Researcher: The target is an OmpH family outer membrane protein from Flammeovirgaceae, possibly just one domain of it. The site spans helices, strands and loops, and the binder is a 68-residue minibinder with two helices.

Target: MKRFSYICRLFFPLGLTLLMAQFSFGQRIGYIESQVIYENLPEYKEALAEIDNLTQNWRKEIDEKQQELNHLTQEFLAEKILLTEKMQEEKLSIIKQKELELREFQNKRFGYKGMLFIKEEQVILPIKEKVAQAVEKTCRMEKAKVDFVFDKSSDLILPYAIGAKDLTKKVLAQLGVEMIEN

Starting binder: SPLSPRERQKIEIAILLLESIPKIREEEEEIIEAMSELSVDQWDEGRKKIFRLQDAVDHFESILKALQ

Predicted starting complex, target first:
């Protein structure tokens, strides 16, 4: 859209300019279902598999550490009555140390801003950028230029999405994904 | 002066987004504060929710910028 409508505004009363603008611009809102887009992308599936493989290894290590803790705890309970107070304190100290190490191991990997957070962001961010570019290109190619695109998969459903264009299939086509027609 | 339908729509969208962003950030902070007490399995759901909330805020802020 060229900016020559600005010139028309200069030569008309402001009220008339606003009326002309009203007739010139219809609703230009689109939406996508981002979850549908991601689930149909091979690289998204590959990213999820990479994350799953990483977490499977960490879960195995956690299970092994938990089994060791359980074993130490059961040994302590079984022999506790035969131990001096000092010996009980020493064994409990070892058990507590391993509990803290296990919790630290878990938190460093699965906790907030841990290794999993960082890894997921690293593998997903390029895909999000690729989808964002496809959305932008789809909007430019629309016959009636789309000004805004909302993501229907978000936790918020905006009232103004009613009557908006569903661009999901067109974005998928832009990404090279063929969907069933009709 | 009266606003055009499109100008009114932009303002209403902006108000909705500006009201929504703080609520989304508050929910995110509640999940982050709870993370220390979660099991390994519960961390997966917490992590996914945090990313969804961050994505929603980023998206809404992008729309607000485009409305200017």
């Amino acid at each position: 859209m060229k900016r020559f409508s600005y010139i028309c505004r200069l030569f008309f009363p402001l009220g008339l300019t606003l009326l002309m603008a009203q007739f010139s611009f219809g609703q230009r809102i689109g939406y996508i279902e981002s979850q549908v887009i991601y689930e149909n992308l091979p690289e998204y599936k590959e990213a999820l598999a990479e994350i799953d493989n990483l977490t499977q290894n960490w879960r195995k290590e956690i299970d092994e550490k938990q089994q060791e803790l359980n074993h130490l705890t059961q040994e302590f309970l079984a022999e506790k009555i035969l131990l001096t107070e000092k010996m009980q304190e020493e064994k409990l100290s070892i058990i507590k140390q391993k509990e803290l190490e296990l919790r630290e191991f878990q938190n460093k990997r699965f906790g907030y801003k841990g290794m999993l957070f960082i890894k997921e962001e690293q593998v997903i961010l390029p895909i999000k950028e690729k989808v964002a570019q496809a959305v932008e290109k789809t909007c430019r190619m629309e016959k009636a230029k789309v000004d805004f695109v909302f993501d229907k998969s978000s936790d918020l459903i905006l009232p103004y999405a009613i009557g908006a264009k569903d661009l999901t299939k067109k974005v998928l086509a832009q990404l090279g994904v063929e969907m069933i027609e009709n | 002066s009266p606003l055009s339908p499109r100008e009114r729509q932009k303002i209403e969208i902006a108000i909705l987004l500006l009201e929504s962003i703080p609520k989304i950030r508050e929910e995110e902070e509640e999940i982050i504060e709870a993370m220390s007490e979660l099991s390994v399995d519960q961390w997966d759901e917490g992590r996914k929710k945090i990313f969804r909330l961050q994505d929603a805020v980023d998206h809404f802020e992008s729309i607000l910028k485009a409305l200017q």

Modeller: None of these binders has been made or assayed, so every structure and binding outcome is a prediction.

Researcher: In the binder's first helix, Q9 rests against target Y160. In its second, I50 lies on target Y112 and F117. How does Q9K/I50R change affinity?

Modeller: It probably lowers it sharply, and no reliable bound arrangement emerges. Putting a charge into the aromatic contact at 50 may be costly, though Q9K could contribute.

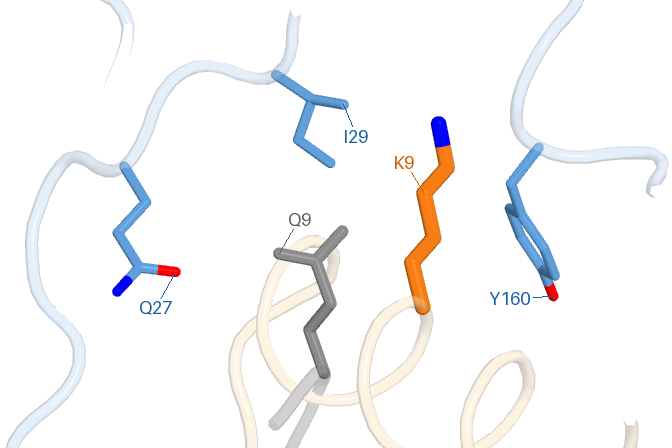
Q9K near target Q27, I29 and Y160, with the old side chain gray, the new one orange and target residues blue. In every panel, a dashed line is a polar contact in that particular model; the text goes by what most predictions agree on, which may be fewer bonds.

Researcher: Binder Q9 meets Y160, and binder E37 grazes target R103. True or false: Q9N/E37P strengthens binding.

Modeller: False; predicted binding weakens. Neither new residue holds a contact, and others lapse, including binder W43 with target R103. Asparagine may be too short, and proline may disturb the helix end.

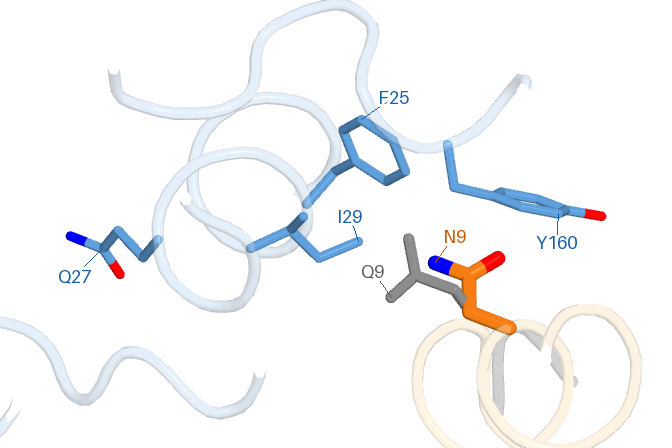
Q9N with target F25, Q27, I29 and Y160.

Researcher: Binder I13 also touches Y160. What is the expected outcome of I13L/E37L, which again replaces the glutamate near R103?

Modeller: Probably much diminished binding, with no dependable placement. The original contacts don't explain so large an effect.

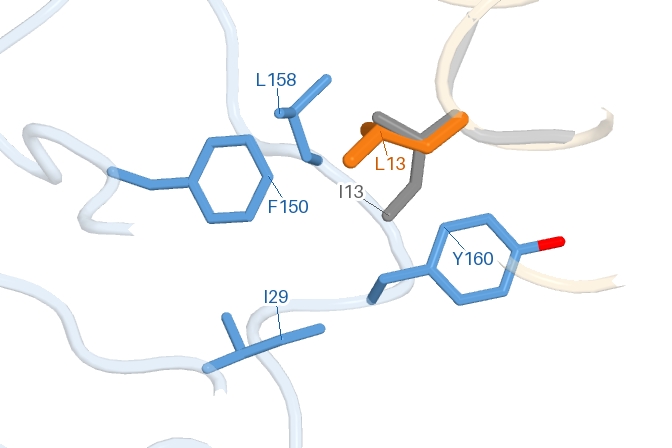
I13L laid onto the earlier pose, near target F150, L158 and Y160.

Researcher: Binder E12 brushes Y160, and binder R52 forms a salt bridge with target D155. Verdict on E12Q/R52K?

Modeller: Neutral, by prediction. Q12 still brushes the ring and K52 keeps the bridge, so either positive side chain seems to serve.

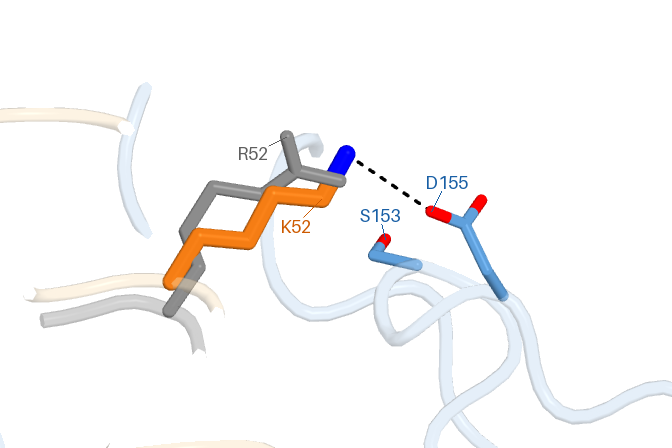
R52K with target S153 and D155.

Researcher: Binder L67 sits on target F148. If E12D/L67F were made, also shortening the glutamate beside Y160, would binding suffer?

Modeller: No, it should hold steady. D12 stays marginal and F67 still meets F148, which apparently accepts either hydrophobic partner.

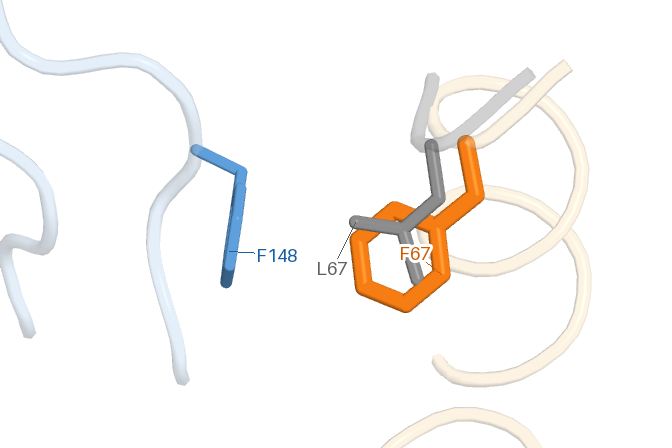
L67F beside target F148.

Researcher: Binder R47 lies along target L116, F117 and E120, pairing with E120's charge. Binder F60 covers target L156. What affinity change is expected for R47H/F60K?

Modeller: A large decrease, with no credible complex. Histidine lacks arginine's reach and dependable charge, while lysine suits a leucine surface poorly. Either could be responsible.

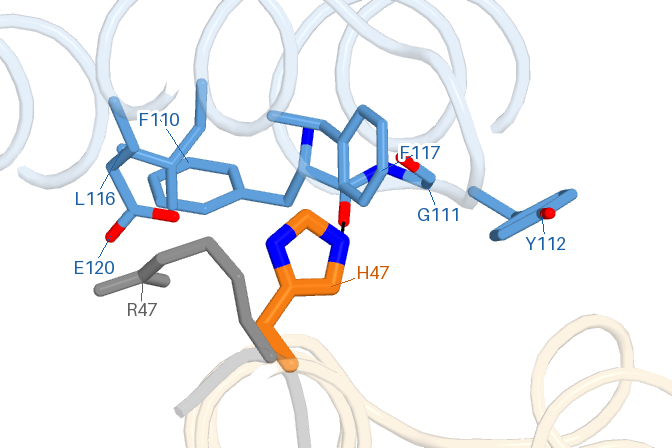
R47H near target L116, F117 and E120.

Researcher: How does I13H/R47L, altering the Y160 contact and the E120 bridge, change affinity?

Modeller: It probably lowers it greatly; the binder finds no settled position. Leucine cannot form the bridge, and histidine makes position 13 more polar, so there are two plausible causes.

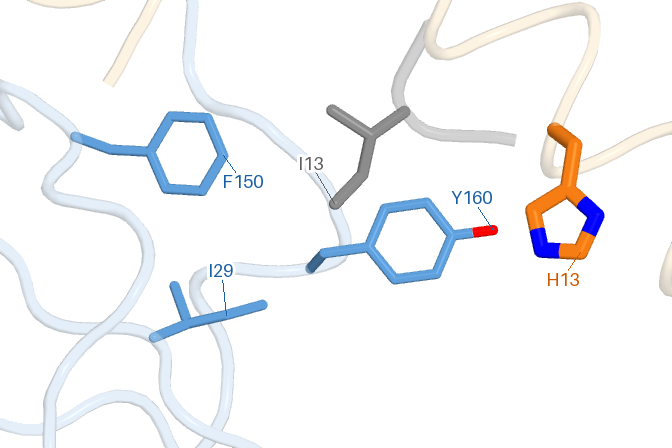
I13H laid onto the earlier pose, near target I29, F150 and Y160.

Researcher: Binder E7 and L16 have no lasting target contacts. True or false: E7A/L16F strengthens binding.

Modeller: True, predicted binding improves, and this becomes the running best. A7 stays clear, while F16 reaches target L158, P159 and Y160. Covering that loop is a likely benefit, although the substitutions aren't separated.

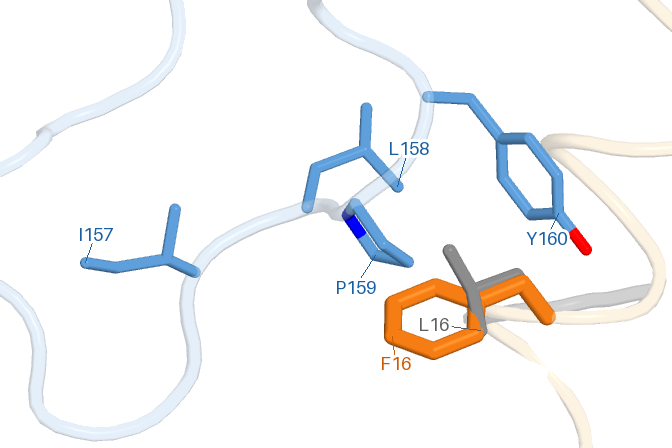
L16F with target I157, L158, P159 and Y160.

Researcher: Binder V40 nestles against target Q106 and F110, and R52 is the residue that bridged to D155. What is the expected outcome of V40Q/R52Y on the new running best?

Modeller: Probably far weaker binding, with no trustworthy pose. Losing either the nonpolar contact or the positive charge might account for it.

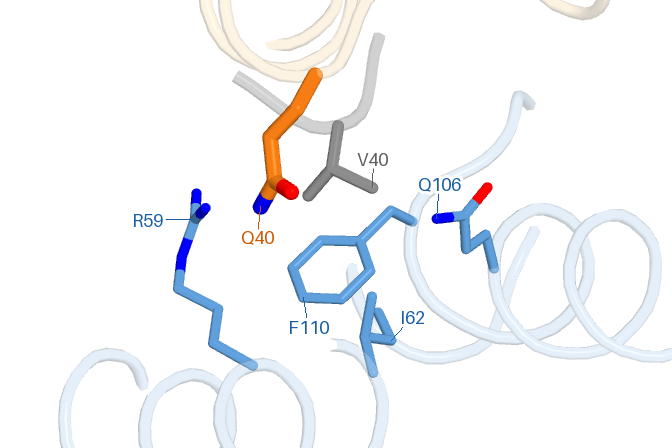
V40Q laid onto the earlier pose, near target R59, I62, Q106 and F110.

Researcher: Binder K10 skims target Q27, and R47 still engages L116, F117 and E120. Verdict on K10L/R47L?

Modeller: Strongly detrimental in the prediction, with no convincing bound arrangement. Each design replacing R47 has behaved this way, which implicates the arginine, though it never changes alone.

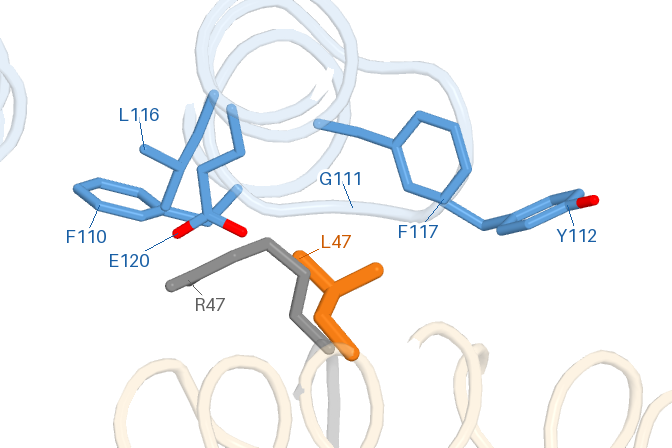
R47L near target L116, F117 and E120.

Researcher: Binder F16 covers L158, P159 and Y160. Binder W43 spreads over target R103, Q106, N107, F110 and G111. If F16Q/W43Q were made, would binding suffer?

Modeller: No, predicted binding improves greatly, making this the running best. Q16 touches target L156 and hydrogen-bonds to the I157 backbone. Q43 hydrogen-bonds to Q106 and N107 while retaining contact with F110. Binder L17 also reaches L156, and binder S36 gains a backbone hydrogen bond to N107. Glutamine plausibly satisfies polar groups that the rings only covered, but neither substitution can take sole credit.

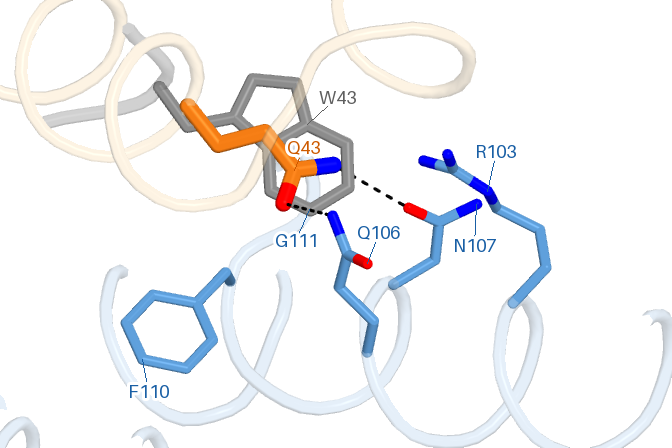
W43Q with target R103, Q106, N107 and F110.

Researcher: Binder K10 lies at the edge of Q27, and binder M35 contacts target G111, Y112 and F117. What affinity change is expected for K10W/M35W?

Modeller: A decrease. W10 reaches target F25 and F148, and W35 keeps methionine's partners while bonding to the F110 backbone. However, Q16 loses its contacts and binder I13 leaves target L158 for F150. The added bulk may displace the first helix.

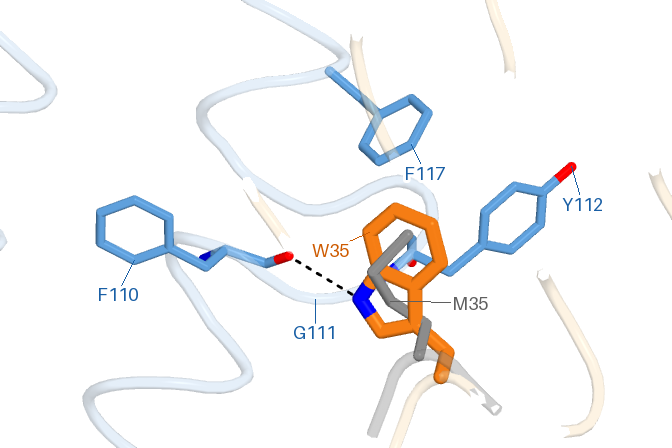
M35W with target F110, G111, Y112 and F117.

Researcher: Binder V40 now touches target R59, I62, Q106 and F110. Binder H59 meets target F150 and D151, bonding to the latter's backbone. How does V40I/H59S change affinity?

Modeller: It probably leaves it unchanged. I40 keeps the same partners, but S59 disengages, the pose shifts and Q16 loses its contacts. Those contacts seem dispensable here, unless isoleucine compensates.

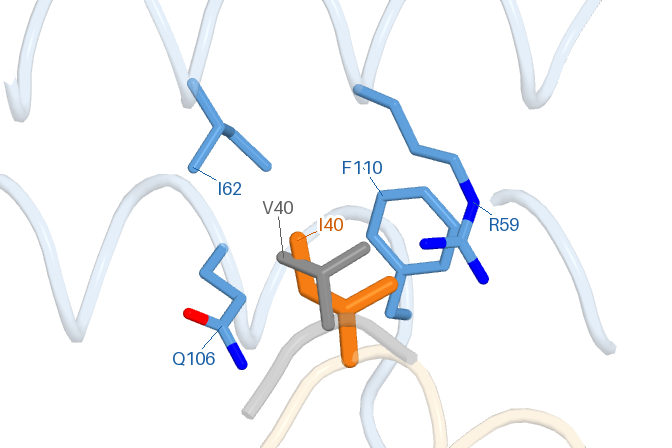
V40I with target R59, I62, Q106 and F110.

Researcher: Binder S4, in a loop, has no steady partner, and K10 only grazes Q27. True or false: S4G/K10E strengthens binding.

Modeller: False; predicted binding is essentially unchanged. Neither new residue engages the target, which may be why even a charge reversal is tolerated.

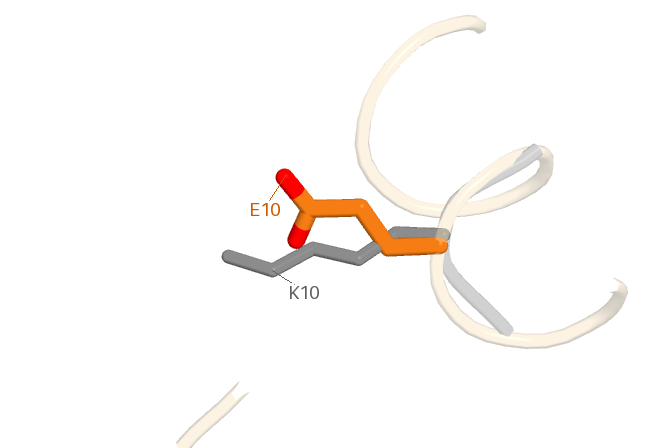
K10E, with the old binder laid onto the new pose and no target residue near enough to draw.

Researcher: Binder A7 is clear of the target, while binder F51 lies against target F117 and E120. What is the expected outcome of A7E/F51R?

Modeller: Probably unchanged binding. E7 makes no contact. R51 keeps both partners, adding a bridge to E120 and a hydrogen bond to the F117 backbone. The pose shifts and Q16's hydrogen bond disappears, so gains and losses may cancel.

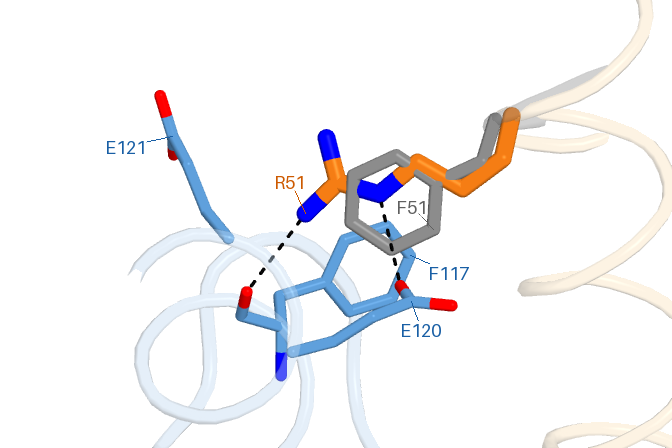
F51R with target F117, E120 and E121.

Researcher: Binder Q43 hydrogen-bonds to Q106 and N107 beside F110, and L67 rests on F148. Verdict on Q43I/L67M?

Modeller: Markedly detrimental, as modelled. M67 retains F148, but I43 keeps only F110, the pose moves and Q16 lets go. Isoleucine's inability to make those hydrogen bonds is the likelier cause.

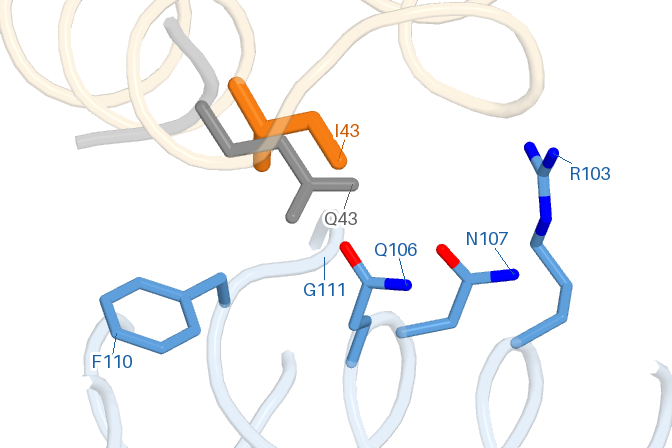
Q43I with target Q106, N107 and F110.

Researcher: Binder R6 bonds to the target F25 backbone, close to the like-charged target R28, and K10 brushes Q27. If R6A/K10Q were made, would binding suffer?

Modeller: No, it is expected to hold steady. A6 makes no contact, and Q10 settles against Q27. Relief from charge repulsion may offset the lost bond.

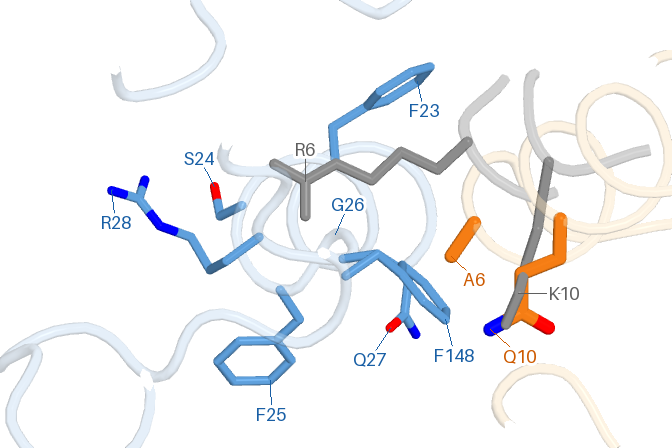
R6A and K10Q near target F25, Q27, R28 and F148.

Researcher: Binder A66 touches F148, and Q43 has its bonds to Q106 and N107. What affinity change is expected for Q43L/A66R?

Modeller: A decrease. R66 keeps F148 and bonds to the target D147 backbone, but L43 retains only F110, and S36 loses its bond to N107. As with isoleucine, a purely nonpolar side chain seems to leave this patch unsatisfied.

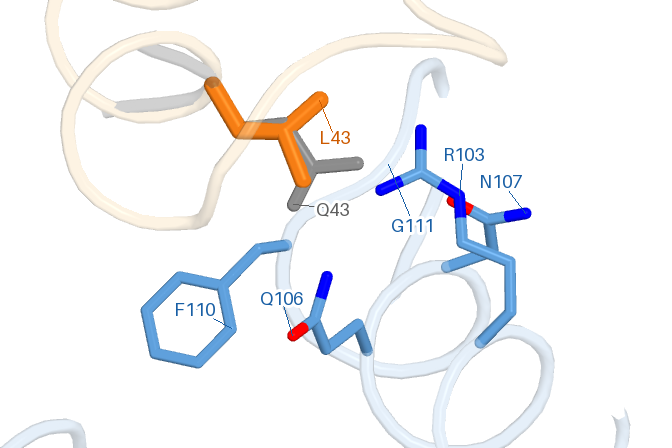
Q43L with target Q106, N107 and F110.

Researcher: Which design is best overall?

Modeller: The one carrying E7A/L16Q/W43Q relative to the start. It is predicted to bind far better, with a confidently modelled interface.

Final binder: SPLSPRARQKIEIAIQLLESIPKIREEEEEIIEAMSELSVDQQDEGRKKIFRLQDAVDHFESILKALQ

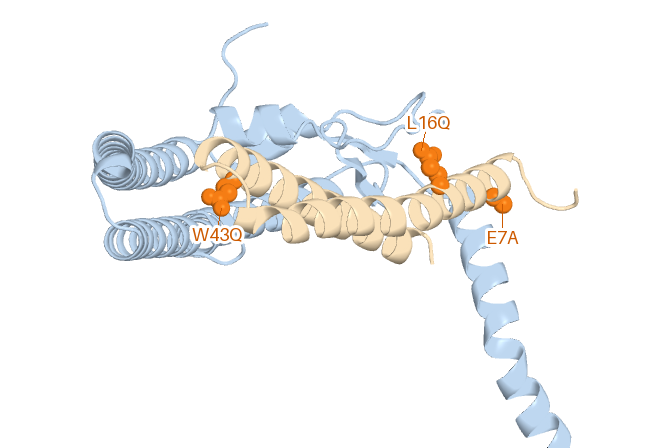
The final complex, target pale blue and binder pale orange, with side chains that differ from the start as orange spheres.

Researcher: What does this target want from a binder?

Modeller: The predictions favor glutamine at binder 43, bonding to target Q106 and N107, and arginine at 47, reaching over L116 and F117 to E120. Glutamine at 16 suits the I157 backbone, though that bond is sometimes lost without penalty.

Around these, they favor keeping nonpolar contacts: valine or isoleucine at 40 against F110, M35 and I50 on Y112 and F117, F60 on L156, and leucine or phenylalanine at 67 on F148. Q9 and I13 are best retained near Y160 and L158. Binder positions 4, 6, 7, 12, 51 and 59 tolerate the substitutions seen.

They disfavor aliphatic residues at 43, replacing R47, charges at 50 or 60, and tryptophans at 10 and 35 together. Since every design changes two residues, these position-by-position preferences remain inferences.